The target is bacterial DNA gyrase subunit B protein.

Target sequence: MKPLLFVITLVFAYPSYAIDFEKYKYVIITENECENIVSAIEKFEMLREYENLKAPNKQHNKCGIRYDGKLGCISITESSEALEENISFFENDPKWNSIATAMWNDCGVEYFGFERESISFE

Starting binder sequence: MKKKKLIKELNELFEEYEKYDKEQAKKKGIDYKEYFLFVEDDLLESMVEILEENGVKVIRIKRRR

Predicted complex (target, then binder):
């Protein structure tokens, strides 16, 4: 009887751990007040999963609870144009809008507000 | 070329931020999934410093009233 081989998988919690910054050169950070932030993050994870499946351009997205209690998010794409293409792609997608609206409602807003800061580099 | 070193430094920065977030979550008794991105305010500035020190031109946009 052969022993079972245990495969030790290094779980890098997120694909964003090893970002190819030769390719991904546009970074946005946002912050928003969010009343039901735990519920909103759950919906963000649903939205991210759907976006990873459907988006024309890959996004490295992450949201969490900031030290000041606000919802904080980071988005990393190849370029601002790649991000705009993704936004346009989902703008009329019923499933995307259903999940996004539920997430925004958890935060008490109609939609998320201003990006706080962005960088682009070559 | 120094591009591989630059990419490594940028990813190490993100790794440091994730490590810090996990430590803060543990210290506060919070599930890490619910408590990350804790120090995002400094992340872009740190990225800019690394990029500029390696000779990379950076375009920054701050959206403030």
């Amino acid at each position: 009887m052969k022993p079972l081989l245990f495969v030790i998988t290094l779980v890098f919690a997120y694909p964003s751990y090893a970002i190819d910054f030769e390719k991904y050169k546009y970074v946005i950070i946002t912050e928003n007040e969010c009343e039901n932030i735990v519920s909103a993050i759950e919906k963000f994870e649903m939205l991210r999963e759907y976006e990873n499946l459907k988006a024309p351009n890959k996004q490295h997205n992450k949201c969490g609870i900031r030290y000041d209690g606000k919802l904080g998010c980071i988005s990393i794409t190849e370029s601002s144009e790649a991000l705009e293409e993704n936004i346009s792609f989902f703008e009329n997608d019923p499933k995307w809008n259903s999940i996004a609206t539920a997430m925004w409602n958890d935060c008490g807003v109609e939609y998320f507000g201003f990006e706080r800061e962005s960088i682009s580099f070559e | 070329m120094k591009k591989k070193k630059l990419i490594k430094e940028l990813n190490e920065l993100f790794e440091e931020y994730e490590k810090y977030d996990k430590e803060q979550a543990k210290k506060k008794g919070i599930d890490y999934k619910e408590y990350f991105l804790f120090v995002e305010d400094d992340l872009l500035e740190s990225m800019v410093e690394i990029l500029e020190e390696n000779g990379v031109k950076v375009i920054r946009i701050k959206r403030r009233r």

All structures and effects described here come from a structural model, and although plausible, they are untested predictions.

The first trial substitutes N11Y, E15R, E34R and L51P into the starting binder, and predicted binding is far weaker. Originally, binder N11 hydrogen-bonds to the backbone of target I19, E15 to target Y17, while E34 and L51 rest against target V38 and F121, respectively. The variant cannot be placed reliably. Proline may disrupt the binder's second helix, but any of the four changes could contribute. The starting design remains the incumbent, the best design so far.

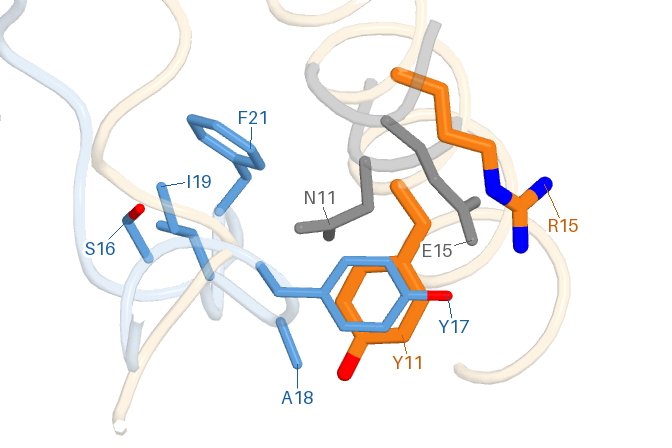
N11Y and E15R are overlaid on the earlier pose near target Y17, I19 and F21, with old side chains gray, new ones orange and target residues blue. Throughout, dashed lines are the polar contacts of just the one model drawn; only those that persist from model to model count as bonds in the text.

The second trial, L37I, L51N, K57Y and K62R, is also predicted to diminish binding greatly. In the incumbent, L37 and K57 only graze the target, whereas L51 meets target F121 and binder K62 meets target E117. Polar asparagine may be a poor partner for an aromatic ring, though no dependable pose is available to check this.

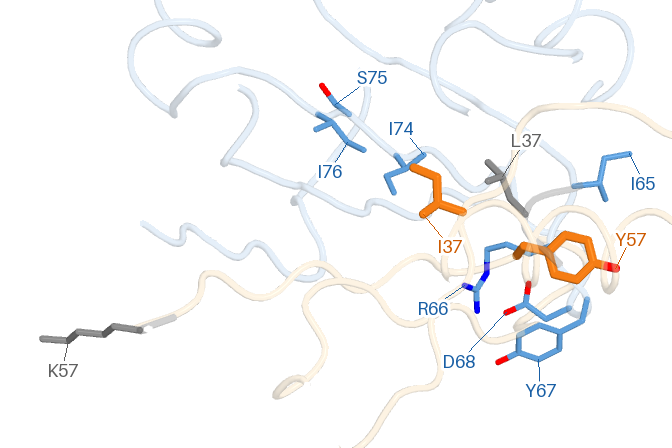
L37I and K57Y are overlaid on the earlier pose, with target I65, R66 and Y67.

With I7L, L37F, E40N and R64F, the third trial leaves predicted binding about the same. Binder L7 keeps target F21 and E22, N40 trades packing for a hydrogen bond to target R66, and F64 finds no steady partner. F37 settles against target K62, G64 and I74 and bonds to the target's I65 backbone, but binder F36 loses its own hold on K62 and I65. The loop seems mainly to redistribute its contacts, and the incumbent stands.

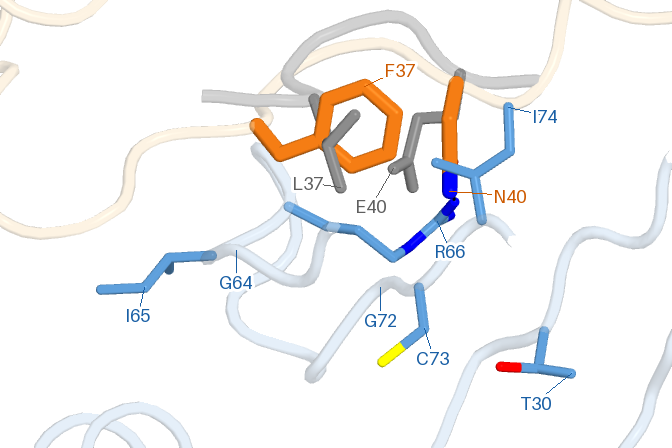
L37F and E40N are shown with target G64, I65, R66 and I74.

The fourth trial, D41E and I61F, has little predicted effect and is not kept. Binder D41 forms salt bridges with target R66 and R116 and a hydrogen bond with target Y67. The longer E41 instead touches target I29 and approaches the like-charged E31, so those polar links appear dispensable here. Binder position 61 still bonds to target S118 through its backbone, which either residue can supply.

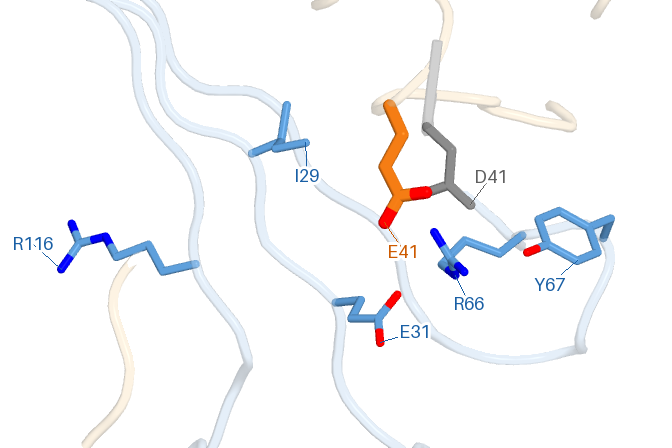
D41E is shown among target I29, E31, R66, Y67 and R116.

Predicted binding is much weaker with L51Q and R60F in the fifth trial. The original side chains lie against target F121 and I119, respectively, and the variant has no trustworthy placement. Proline, asparagine and glutamine at binder position 51 have all accompanied large losses, suggesting a need for leucine's nonpolar bulk, although none was tried alone.

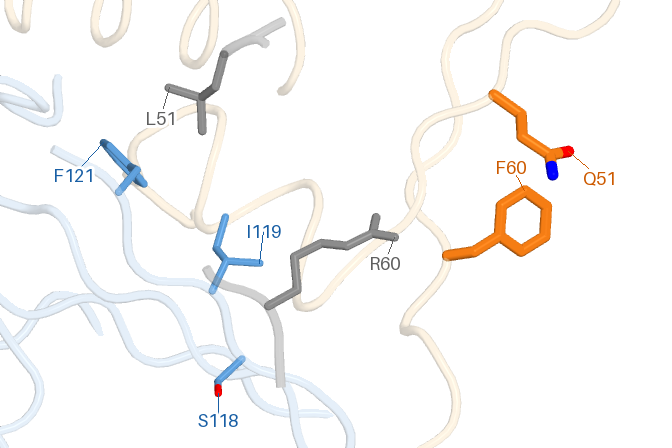
R60F and L51Q are overlaid on the earlier pose beside target S118, I119 and F121.

In the sixth trial, F36W and L37K are predicted to diminish binding sharply. Binder F36 lies along target K62, C63 and G64, with a backbone bond to target I65, and L37 brushes target R66. A larger ring might crowd this loop, or lysine might repel the arginine, but the variant's position is too uncertain to tell.

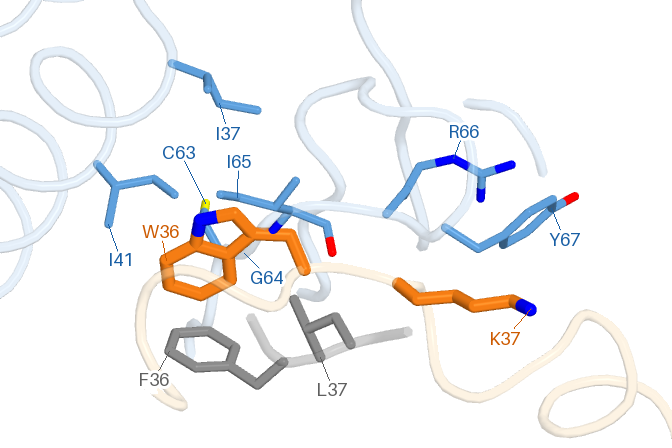
F36W and L37K are overlaid on the earlier pose near target C63, G64, I65 and R66.

The seventh trial pairs K33R with F38I, and predicted binding hardly moves. Within the binder loop, R33 just reaches target I41, while position 38 exchanges glancing contacts with target I65, R66 and Y67 for packing against target K62. The starting design is still the incumbent.

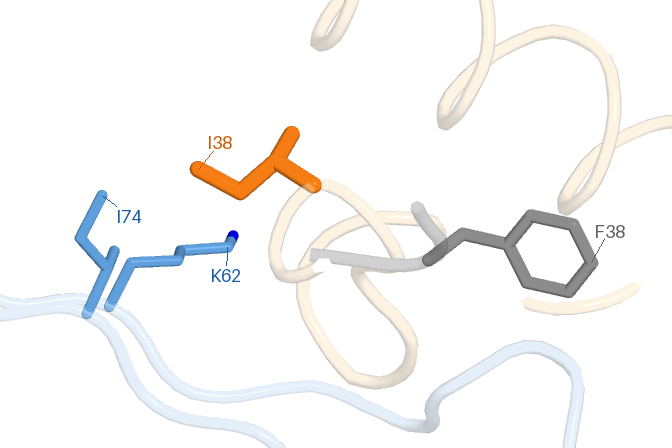
F38I is shown near target K62 and I74, with the old binder overlaid on the new pose.

K3N, F14W, K57R and V58A give weaker predicted binding in the eighth trial. In the first helix, W14 keeps target I74 and I76 but leaves F21 for I19 and K62. Binder N3 loses target E22, and the small A58 scarcely reaches target I119. These losses may outweigh the new salt bridge between binder R57 and target E122.

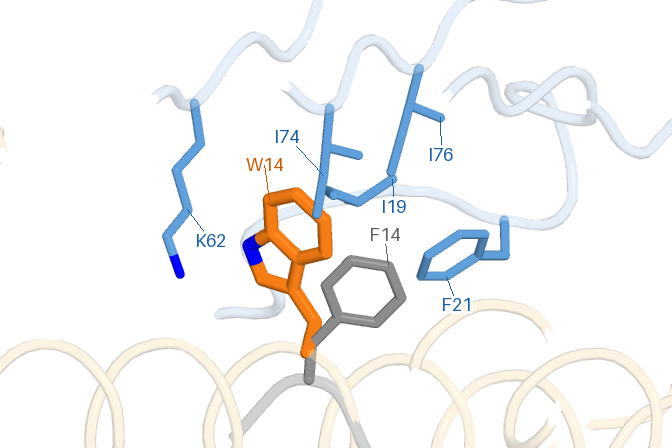
F14W is shown with target I19, F21, K62, I74 and I76.

The ninth trial, F38G and V39Y, is predicted to boost binding. The contacts do not explain why: G38 skims target I65, R66 and Y67 as phenylalanine did, Y39 has no steady partner, and some packing elsewhere disappears. Glycine might let the loop adopt a more comfortable backbone shape, but its effect cannot be separated from tyrosine's. Both substitutions enter the incumbent.

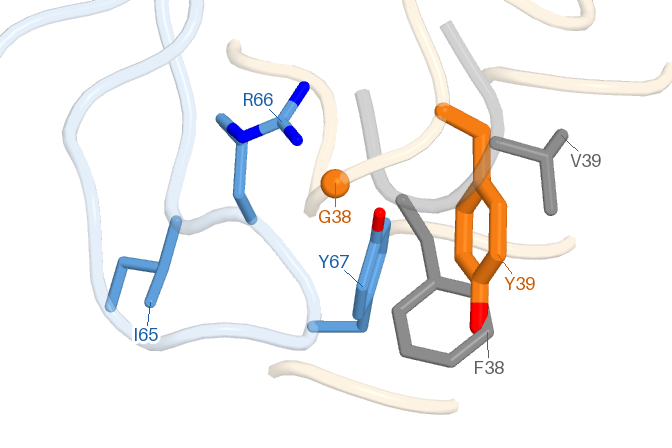
F38G and V39Y are shown beside target I65, R66 and Y67.

The tenth trial adds I7V, I30F, E40I and I59K, and predicted binding is stronger. Early in the second helix, binder E40 forms a salt bridge with target R66 but sits close to the negative target E31. I40 gives up both interactions and packs against target I29, G72 and C73, plausibly a better setting for a nonpolar residue.

Binder V7 retains target F21, F30 retains target I65, and K59 preserves the backbone bond to target S120. Binder Y35 also gains a backbone bond to target I65. No single substitution can claim the improvement, and all four are carried forward.

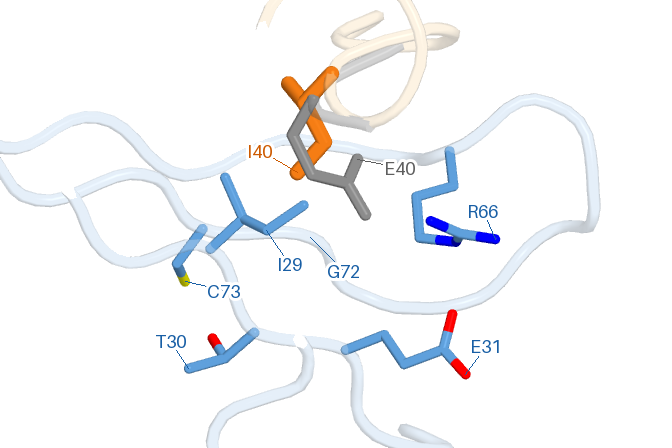
E40I is shown among target I29, E31, R66, G72 and C73.

K2I, F36Y and E53K, in the eleventh trial, are predicted to boost binding and join the incumbent. Where binder K2 had no lasting contact, I2 reaches target F121, perhaps helping to bury that ring. Position 36, which by now lies against target Y67, keeps that contact as tyrosine, and K53 stays off the interface. Binder K57 gains a backbone bond to target E122, which may also help.

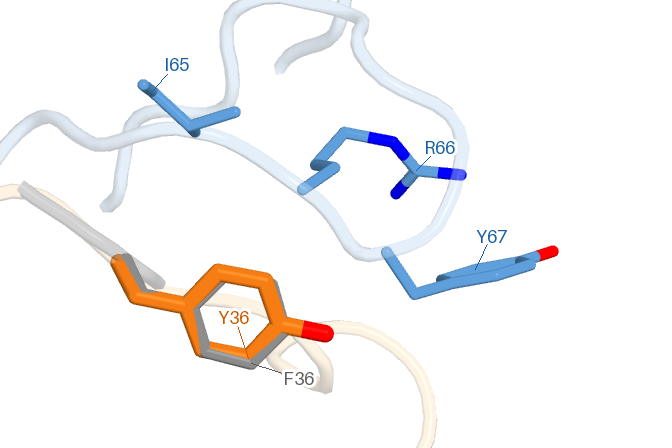
F36Y is shown with target I65, R66 and Y67.

The twelfth trial combines V7I, Y36L, D41T and R63K, and predicted binding weakens. Binder I7 and L36 each widen their contacts, but T41 loses the salt bridge to target R66, and K63 swaps one with target E115 for a backbone bond to target R116. Binder I40 also slips off target G72. Since position 41 shed its salt bridges harmlessly in the fourth trial, that loss alone is a doubtful explanation.

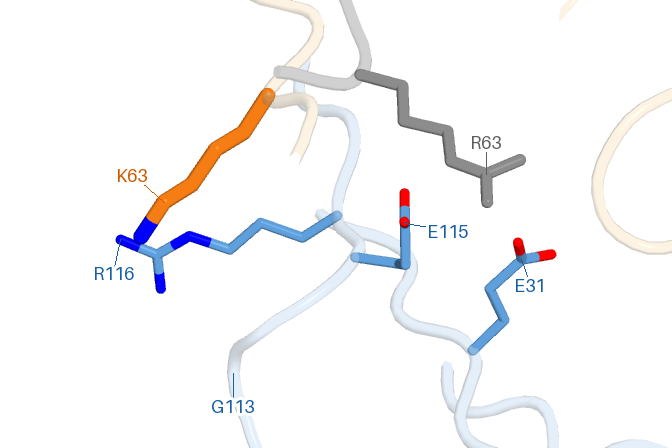
R63K is shown near target E31, E115 and R116.

Predicted binding is essentially unchanged by E34D and D41E in the thirteenth trial, so neither is kept. Binder position 34 has no stable contact with either side chain. E41 adds packing against target I29 while preserving both the attraction to target R66 and the proximity to target E31, so the balance of charges probably changes little.

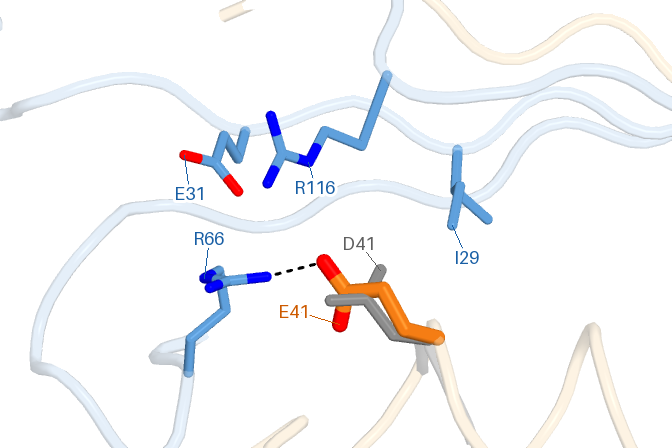
D41E is shown with target I29, E31, R66 and R116.

The fourteenth trial, Y39F, I40Q, V56I and R63F, is predicted to diminish binding. Binder Y39 touches target Y67 in the current incumbent, but F39 does not. Q40 keeps target I29 and replaces its other packing with hydrogen bonds to target R66 and the C73 backbone. I56 still meets target F121, while F63 abandons the salt bridge to target E115 for contact with target R116. The new hydrogen bonds may not repay these losses, as polar groups must shed water to form them.

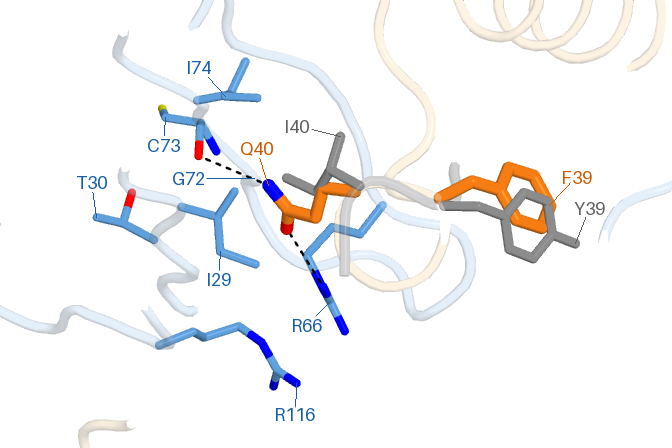
I40Q and Y39F are shown with target I29, R66, G72 and C73.

E18D, Y35E and D41E make predicted binding far weaker in the fifteenth trial. The binder's Y35 lies against target V38, I41 and I65 and bonds to the I65 backbone; E35 holds none of these. Binder Y36 and G38 also let go of target Y67. Although D18 gains a salt bridge to target K62 and E41 keeps one to target R66, the loop appears to have lost a hydrophobic anchor.

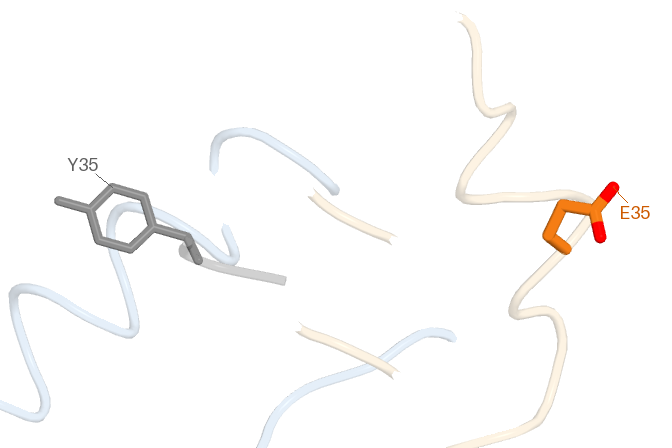
Y35E is shown with the old binder overlaid on the new pose and no target residue close enough to draw.

In the sixteenth trial, F14L and Y35E yield weaker predicted binding. Binder E35 again leaves the target. L14 keeps target F21 and adds I19, but no longer reaches I74 and I76 as the phenylalanine ring does. Either loss of packing could contribute.

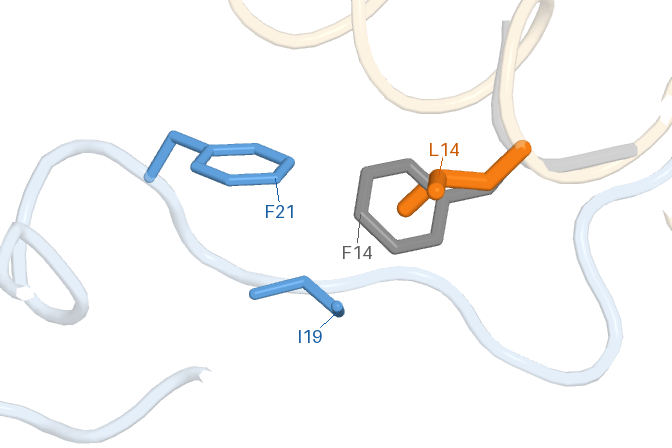
F14L is shown beside target I19 and F21, with the old binder overlaid on the new pose.

The seventeenth trial, E34D with Y35E, is likewise predicted to diminish binding. Neither new residue holds the target, and binder F14, Y36 and L37 each lose some packing. Because E34D was tolerated in the thirteenth trial, the likelier cause is Y35E, which offers a charge to a nonpolar patch.

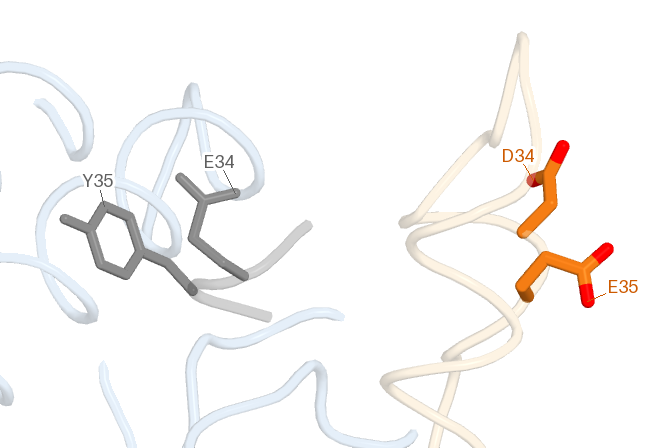
Y35E and E34D are shown with the old binder overlaid on the new pose and no target residue within drawing range.

With I2K, Y35V, Y36I and K59I, the eighteenth trial gives weaker predicted binding. Binder V35 keeps target I41 and the backbone bond to target I65, but loses the packing against V38 and I65. Binder K2 releases target F121, while I36 and I59 preserve their positions' contacts. Reduced nonpolar coverage at position 2, 35 or both is a reasonable explanation.

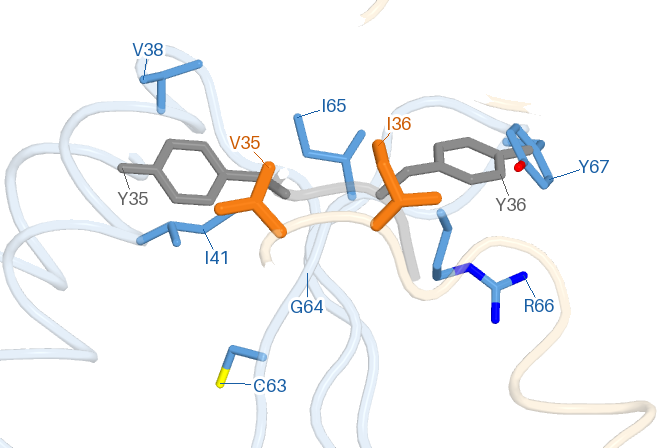
Y35V and Y36I are shown with target V38, I41, I65 and Y67.

The best design is therefore the incumbent from the eleventh trial, carrying K2I, I7V, I30F, F36Y, F38G, V39Y, E40I, E53K and I59K. Its predicted binding is far stronger than the starting binder's, and its interface is modelled with confidence.

Final binder sequence: MIKKKLVKELNELFEEYEKYDKEQAKKKGFDYKEYYLGYIDDLLESMVEILEKNGVKVKRIKRRR

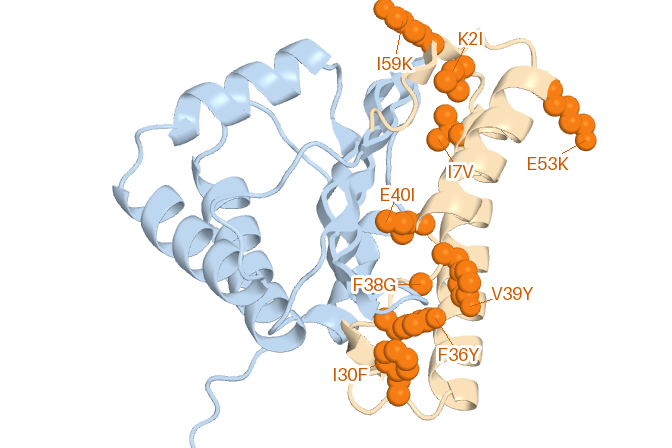
The whole final complex is shown with the target pale blue, the binder pale orange and side chains that differ from the start as orange spheres.

Against this target, the predictions favor broad nonpolar coverage. Binder V7, L10, F14 and M47 gather around target F21, with phenylalanine at 14 also spanning target I74 and I76. Binder L44, V48 and V58 cover target I119, and I2, L51 and V56 cover target F121. Tyrosine at binder position 35 suits target V38, I41 and I65, as isoleucine at 40 suits the surface around target I29. Glycine at 38, with tyrosines at 36 and 39, fits beside target Y67.

They also favor backbone pairing, from binder Y35, L37 and G38 to target I65 and Y67, and from binder K57, K59 and I61 to target E122, S120 and S118. Binder N11 adds a hydrogen bond to target I19, while an acid at 41 and arginine at 63 complement target R66 and E115. Because every trial changed several residues, these preferences remain inferences. The predictions argue against proline or polar residues at binder position 51, glutamate or a small side chain at 35, and giving up established packing to gain a salt bridge or hydrogen bond.